# A minibinder for a copper-responsive regulator

Our target is the Cu(I)-responsive transcriptional regulator from Pseudohongiella nitratireducens, or possibly one domain of it: MSMINIGEAARQSGVSAKMLRHYEQIGLIEPATRSDSGYRLYTPAAISTLIFIRHARDLGFSTAQISDLLHLRNDPQRASSEVKSVAEDHLQELHEQQQRLTQMISMLQEMISQCPGGNNPDCAILKKIDSMEAS

Our starting design is a minibinder of 68 residues: SYDRRLAVRIFEENSDRLRKLTPADASDELARLFLEEYPQYGLEDEDIPMVYTYADEIIAEVAPYFFQ

This is the structural model for those sequences.
Amino acid sequence: MSMINIGEAARQSGVSAKMLRHYEQIGLIEPATRSDSGYRLYTPAAISTLIFIRHARDLGFSTAQISDLLHLRNDPQRASSEVKSVAEDHLQELHEQQQRLTQMISMLQEMISQCPGGNNPDCAILKKIDSMEAS
Amino acid sequence: SYDRRLAVRIFEENSDRLRKLTPADASDELARLFLEEYPQYGLEDEDIPMVYTYADEIIAEVAPYFFQ
Repeated sequence: MSMINIGEAARQSGVSAKMLRHYEQIGLIEPATRSDSGYRLYTPAAISTLIFIRHARDLGFSTAQISDLLHLRNDPQRASSEVKSVAEDHLQELHEQQQRLTQMISMLQEMISQCPGGNNPDCAILKKIDSMEAS
Repeated sequence: SYDRRLAVRIFEENSDRLRKLTPADASDELARLFLEEYPQYGLEDEDIPMVYTYADEIIAEVAPYFFQ
């Protein structure tokens, strides 16, 4: 035996019960087996999959990337280069995010350094934000 | 947080279909229908559990008299 209910599956996987229902709804995981009473039951394999999903989410992978990783994880014929490619693409996205954050931090630091503070209503920060490009 | 009244509207608009399901399946379907409207209402991923909460609450409220 090894099938457990949704509450226990959530506890063991670290994925909330509502997210479990959502992952099933969008096809990221297989539909749960139903008990005679109609409630969801999960196998150890399903729990392993949920834990994998949670860890991939913690690394910032998108749902589409997680679906790709799950297909590769379940494919005994996979080439490790396929998995590496998914990870490399994601790493590039994270680097781009890091660059954008660095640019935002630098911009705010410059704005703050140019604002005298105090009671004067004339503020470099507000002027810069008013003039920024929308794109 | 998110507006429960929107979930009620979606329930009412789809009641004929939802009535034919079990209460558990109706809750999931209501949540799915709400999430299809998701981009229009500006939901974030962190709001998804709340959608399921509202769906469960609505279905539980109507369950004594709604289902076939």

The site we will look at takes in the target's Lys18, Met19, Arg21, His22, Gln25 and Arg57 in helices, Arg34 and Arg40 in strands, and Ser16 in a loop. Every structure and binding outcome here is computed, and none has been measured.

At each step we edit the working design, the best one so far, and compare the variant with it. We begin with a binder that the prediction cannot place reliably on the target.

## Binder helices 2, 3 and 4

Step 1 pairs D25G with E29R, both in the binder's helix 2. Binding-wise, the variant is predicted to be impaired. Its placement is still uncertain, so we have no contacts to compare. Glycine tends to loosen helices, which may contribute.

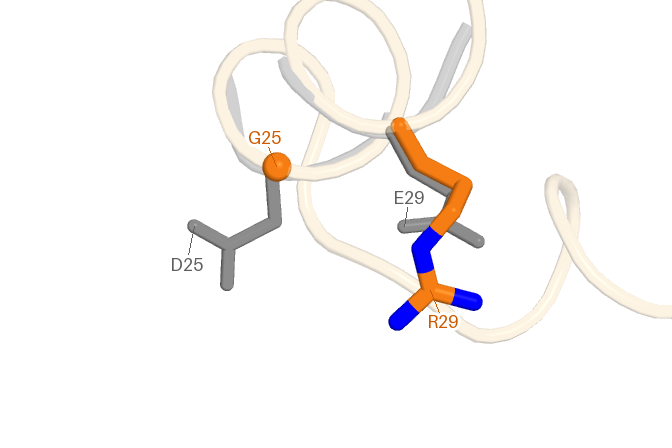
D25G and E29R, with the old binder overlaid on the new pose, old side chains in gray and new ones in orange; target residues, blue in these close-ups, are too distant to appear. In every panel, a dashed line is a polar contact in that particular model; a bond that most other predictions lack is treated as absent in the text.

Step 2 tries D25R and E29D at the same positions. Relative to the working design, this variant is predicted to bind worse. Again the binder finds no settled position. Both variants so far give up the acid of Asp25, which could matter near an arginine-rich site, but each also changes Glu29.

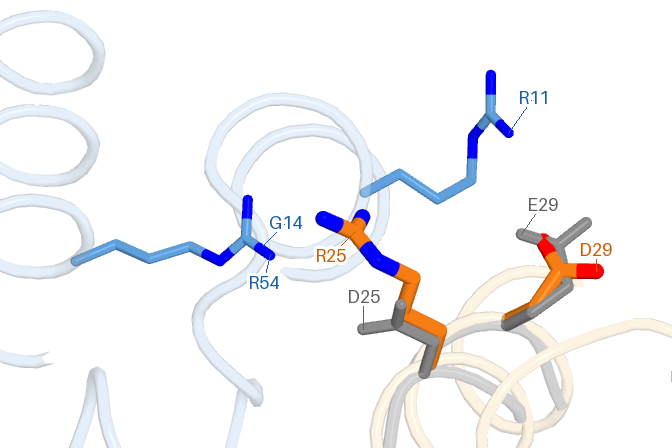
D25R and E29D, with the old binder overlaid on the new pose, near the target's Arg11, Gly14 and Arg54.

Step 3 combines S27G in helix 2 with D56S in helix 4. Predicted affinity following these edits turns out lower. We have added a flexible residue and removed a negative charge, and without a dependable complex we cannot say which matters.

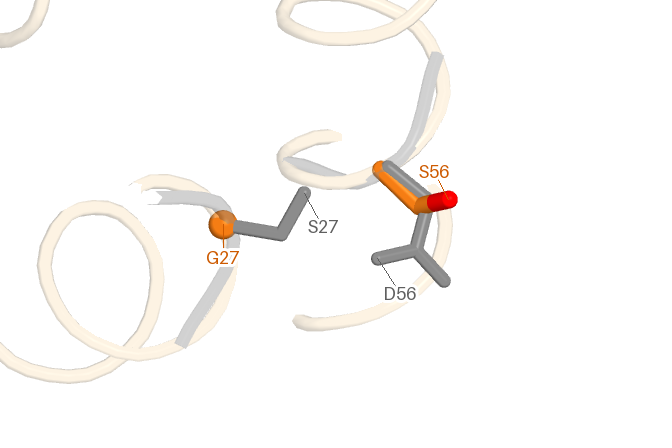
D56S and S27G, with the old binder overlaid on the new pose and no target residue near enough to draw.

Step 4 is Q40E, in helix 3. As far as predicted binding goes, the variant is essentially unchanged. Swapping this amide for an acid of similar size leaves the pose unresolved, and we keep the starting design.

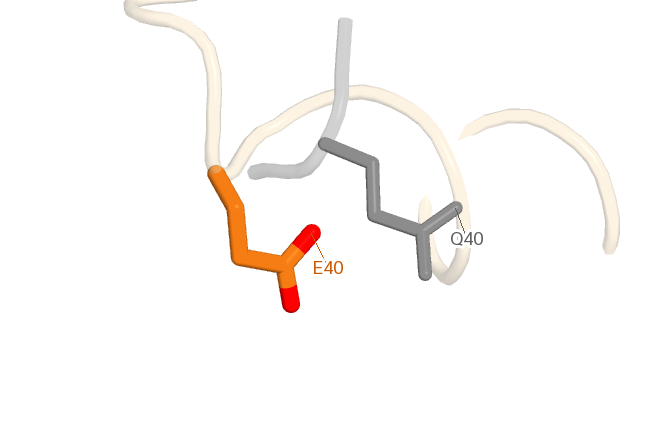
Q40E, with the old binder overlaid on the new pose and no target residue within drawing range.

## The side chains of helices 2 and 4

Step 5 brings Y52L and T53Q, neighbors in helix 4. Compared with the working design, this variant is expected to bind worse. An aromatic ring gives way to a branched hydrocarbon, and threonine to a longer amide, but the placement is too doubtful to explain the loss.

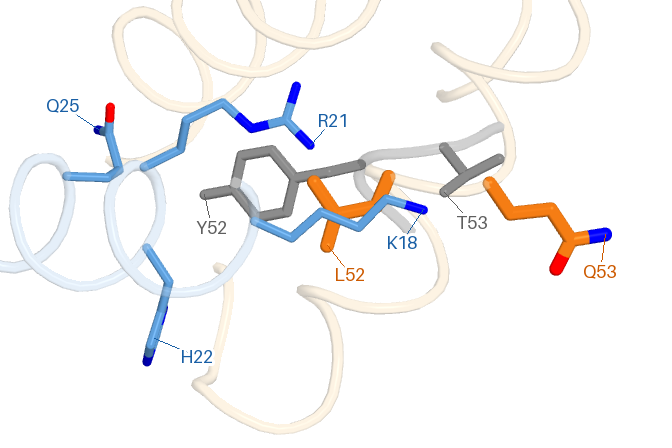
Y52L and T53Q, with the target's Lys18, Arg21, His22 and Gln25.

Step 6 joins L35R in helix 2 to D56E in helix 4. Computed affinity comes out lower. The first edit puts a charge in place of a hydrophobic side chain, and the second lengthens an acid. There is no trustworthy interface in which to judge either.

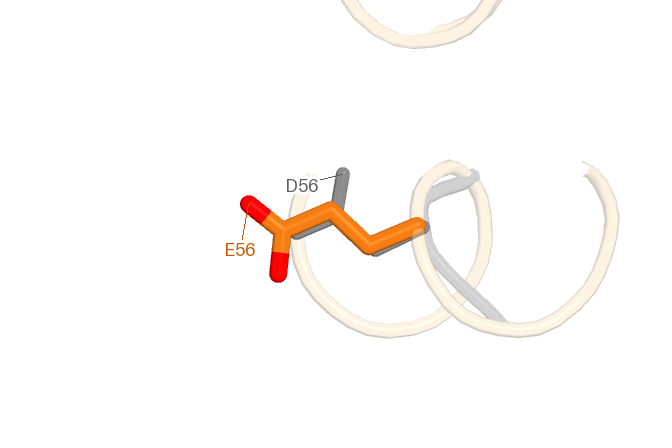
D56E, with the old binder overlaid on the new pose and no target residue close enough to show.

Step 7 makes E29L in helix 2 and Y52R in helix 4. In the prediction, binding is impaired. The pose stays uncertain. Both edits make the binder less negative, which might suit a basic site poorly, although we also lose the tyrosine ring.

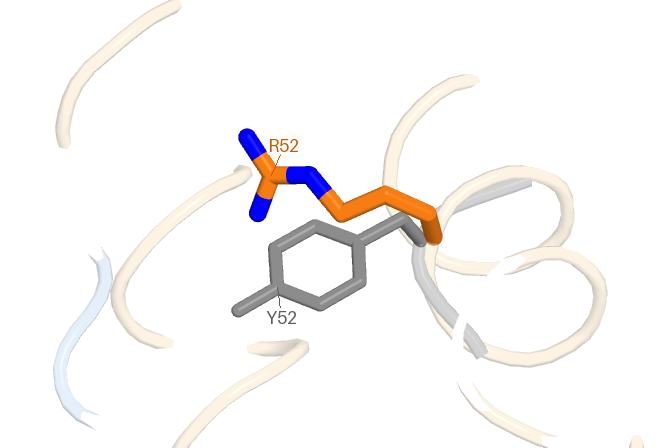
Y52R, with the old binder overlaid on the new pose and no nearby target residue to draw.

Step 8 is R32Q in helix 2 with I48H in helix 4. Against the working design, the variant is predicted to bind worse. We lose a positive charge and a hydrophobic side chain, and no reliable contacts emerge to tell us why that hurts.

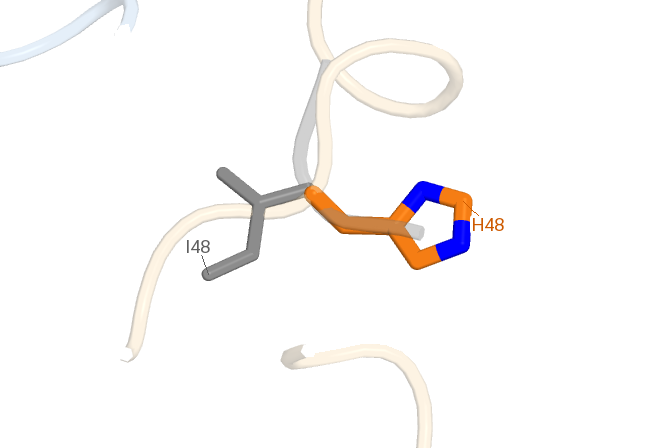
I48H, with the old binder overlaid on the new pose and no target residue in range.

Step 9 introduces A24D and L35M, both in helix 2. Predicted affinity turns out higher, and we carry both edits forward. Now we have a pose we can read. The binder's Met35 lies against the target's His22, and methionine's flexible, sulfur-containing chain is well suited to fitting around a ring. The binder's Asp24 makes no lasting contact, though its charge may complement the basic site. Because the edits arrive together, neither gets the credit alone.

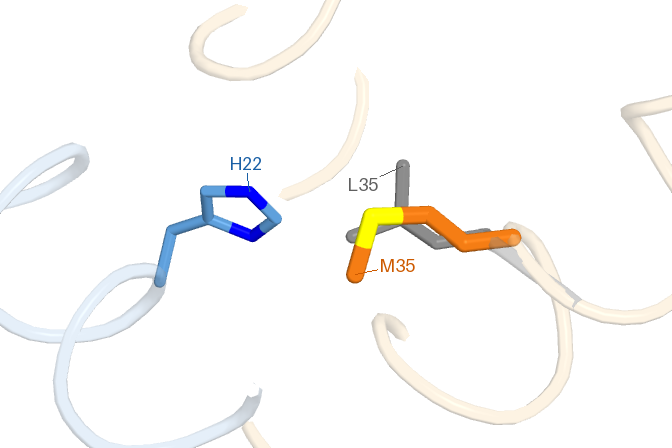
L35M, beside the target's His22.

Step 10 is D47L, in helix 4. Binding-wise, the variant is predicted to be improved, and it becomes the working design. Neither the aspartate nor the leucine holds a steady contact with the target, so the contacts do not explain the gain. Leucine favors helices more than aspartate does, and it may steady the binder itself.

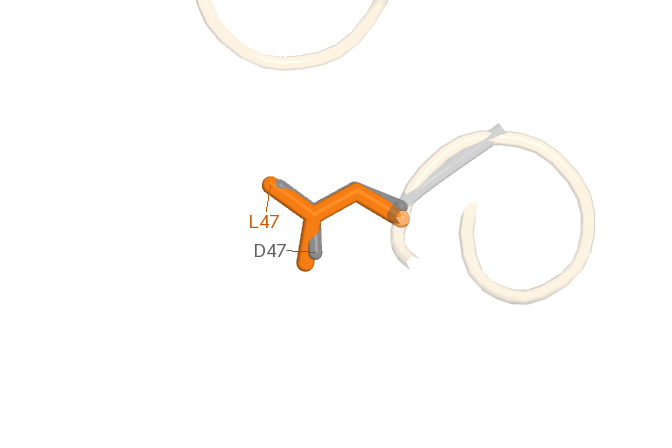
D47L, with no target residue close enough to draw.

## Around the target's Arg21, His22 and Gln25

Step 11 is D28S, in helix 2. Relative to the working design, it is expected to bind worse. The binder's Asp28 forms salt bridges with the target's Arg21 and Arg40, along with a hydrogen bond to Gln25 that involves the backbone. Serine, short and neutral, only grazes those residues.

Other binder residues pick up contacts: Asp24 pairs with the target's Arg34 and Arg40, and Ser27 hydrogen-bonds to Arg21. These apparently cannot replace a carboxylate sitting between the arginines, so Asp28 stays.

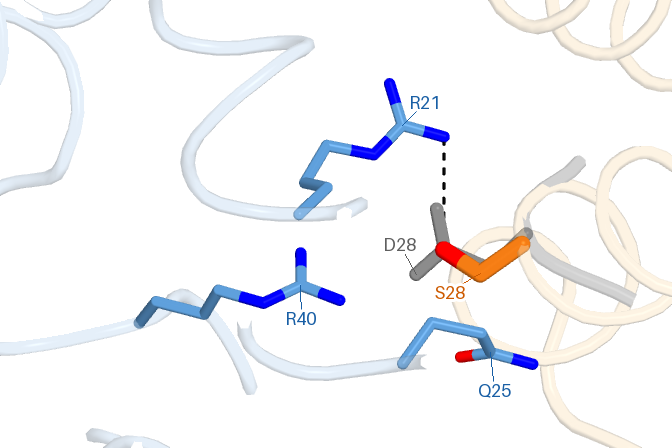
D28S, with the target's Arg21, Gln25 and Arg40.

Step 12 combines E29A and M35R in helix 2. Modelled affinity following these edits is lower. Binder position 29 only brushes the target's Gln25, before and after. Arg35 keeps methionine's contact with the target's His22 and adds a hydrogen bond to Gln25, while the binder's Tyr52 also comes to rest against Gln25 and hydrogen-bonds to it.

So added contacts need not mean a better prediction. A positive charge may be unwelcome at position 35, which would also fit step 6, but arginine is never tested there alone.

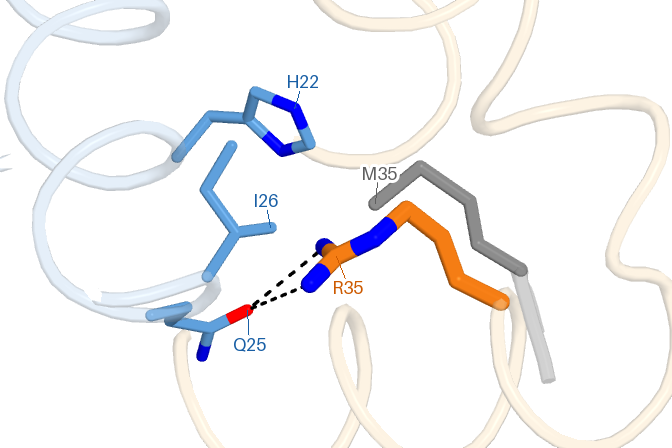
M35R, with the target's His22, Gln25 and Ile26.

## Where helices 3 and 4 approach the site

Step 13 makes D45R and D56S, both in helix 4. Predicted binding is severely impaired. In the working design, the binder's Asp45 forms a salt bridge with the target's Arg57, and Asp56 forms one with Arg21. With one acid reversed in charge and the other neutralized, the binder can no longer be placed reliably. These charge pairs plausibly hold the helix in register, though we cannot divide the loss between them.

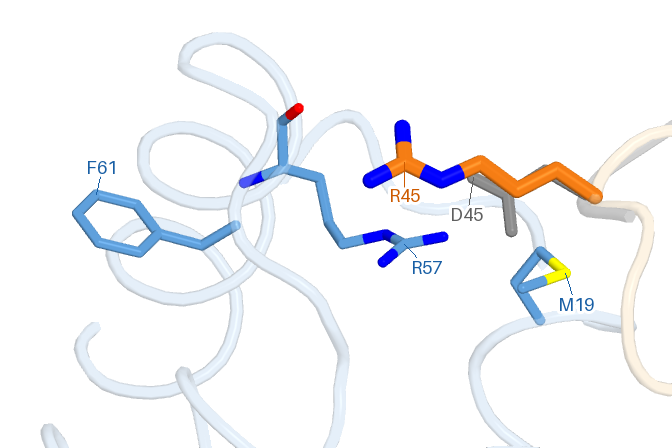
D45R, with the variant overlaid on the earlier design's pose, near the target's Met19, Arg57 and Phe61.

Step 14 pairs G42A in helix 3 with P49E in helix 4. Compared with the working design, this variant is predicted to bind better, and we keep both edits. Binder position 42 has no stable target contact as either residue. At position 49, glutamate preserves proline's packing against the target's Lys18 and Met19 and adds a hydrogen bond to Ser16. The binder's Asp45 also settles against Met19.

The new hydrogen bond is a tempting explanation. But replacing glycine and proline can also stabilize helices, and either edit might be responsible.

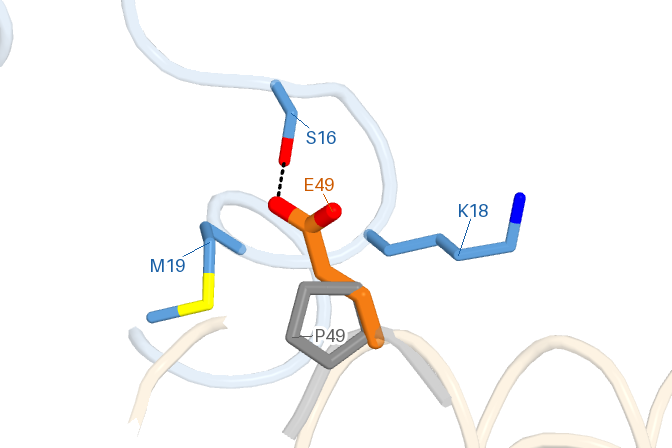
P49E, with the target's Ser16, Lys18 and Met19.

Step 15 is Y52Q, in helix 4. Predicted affinity turns out far lower. The binder's Tyr52 nestles against the target's Lys18, Arg21 and His22, whereas glutamine reaches Lys18 and Arg21 but loses His22. A broad aromatic face can cover the long stems of basic side chains and meet a histidine ring as well, which a slim amide apparently cannot. Here a single edit isolates the effect, and it agrees with the losses in steps 5 and 7, where this tyrosine is also replaced.

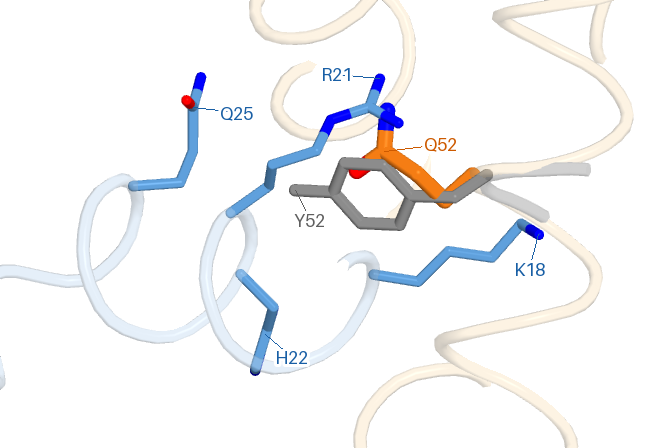
Y52Q, with the target's Lys18, Arg21, His22 and Gln25.

## Beside the target's Gln25 and Met19

Step 16 is R32W, in helix 2. Binding-wise, the prediction is about unchanged, so Arg32 stays. Arginine and tryptophan both lean on the target's Gln25. Each offers a large side chain with a flat end, which suggests that this contact does not depend on charge.

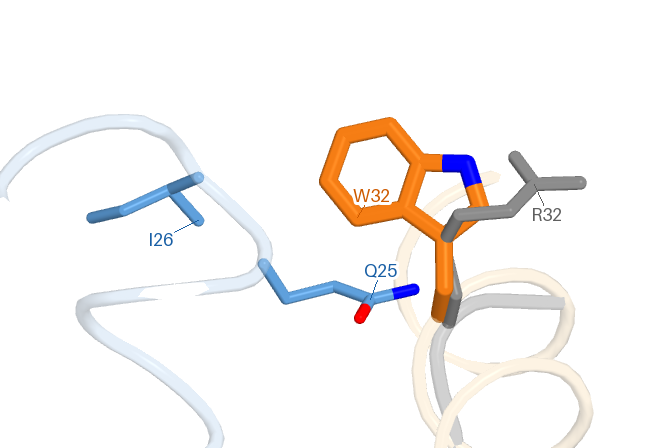
R32W, with the target's Gln25 and Ile26.

Step 17 is E49Q, in helix 4. Relative to the working design, it is expected to bind about the same, and we retain Glu49. Glutamine keeps the hydrogen bond to the target's Ser16 and the packing against Lys18 and Met19. Even with that lysine nearby, reach and a polar tip seem to matter more than negative charge.

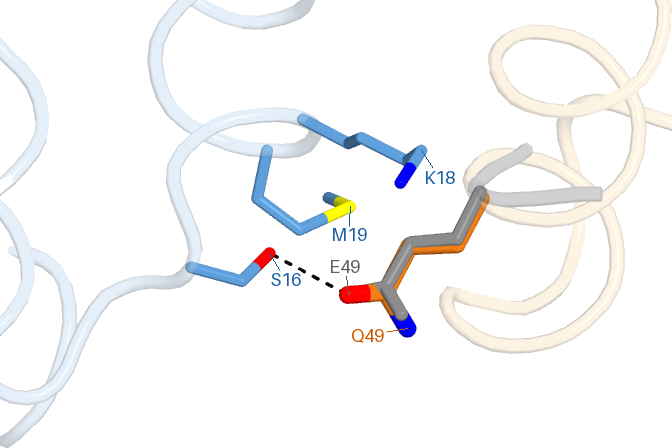
E49Q, with the target's Ser16, Lys18 and Met19.

Step 18 combines R32S in helix 2 with D45F in helix 4. Computed affinity following these edits is lower. Ser32 trades packing against the target's Gln25 for a hydrogen bond to it, while the binder's Asp28 makes the opposite trade, losing its backbone hydrogen bond. Phe45 still touches the target's Met19 but cannot form a salt bridge with Arg57. Losing that charge pair is a plausible cause, consistent with step 13, although the edit at position 32 may share the blame.

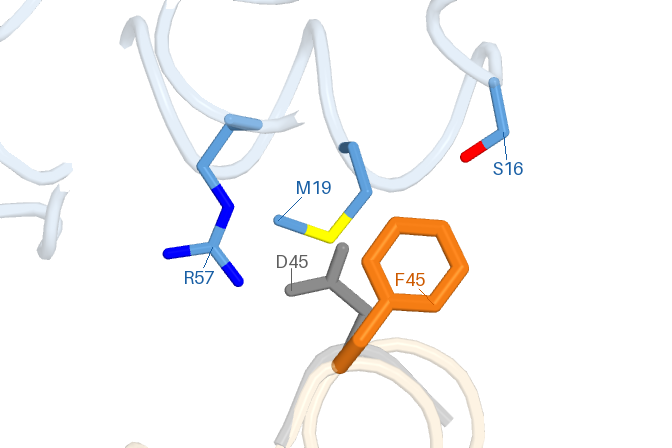
D45F, with the target's Ser16, Met19 and Arg57.

## What this target wants

The best design overall comes from step 14 and carries A24D, L35M, G42A, D47L and P49E. It is predicted to bind far better than the starting design, with a confidently modelled interface.

Here is its sequence: SYDRRLAVRIFEENSDRLRKLTPDDASDELARLFMEEYPQYALEDELIEMVYTYADEIIAEVAPYFFQ

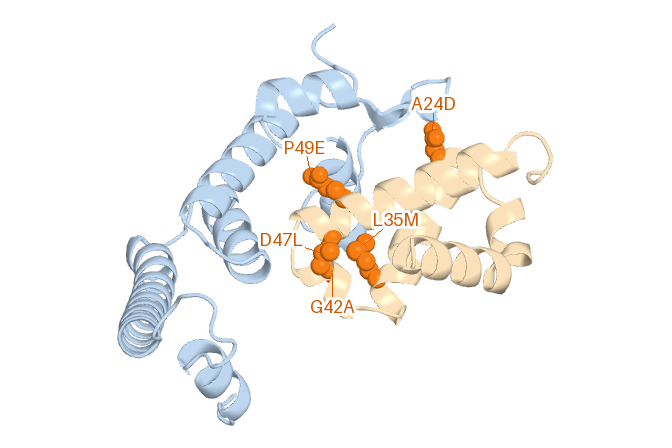
The whole final complex, with the target in pale blue, the binder in pale orange and the side chains that differ from the start as orange spheres.

The predictions favor acids placed to meet the target's arginines. The binder's Asp25 pairs with Arg34, Asp28 with Arg21 and Arg40, Asp45 with Arg57, and Asp56 with Arg21. The evidence is clearest for Asp28, since the others change only alongside a second edit.

Among those charges, they favor aromatic and hydrophobic packing. The binder's Tyr52 covers the target's Lys18, Arg21 and His22, Met35 meets His22, and Ile48 sits against Met19 and His22. Binder position 49 accepts glutamate or glutamine to reach the target's Ser16, and position 32 accepts arginine or tryptophan against Gln25. Away from the contacts, helix-friendly residues such as the binder's Leu47 may help.

They argue against replacing Tyr52 with a smaller polar residue, against neutralizing or reversing the acids that face arginines and, more tentatively, against arginine at position 35. Throughout, they favor keeping the ring and the charge pairs over trading them for new hydrogen bonds.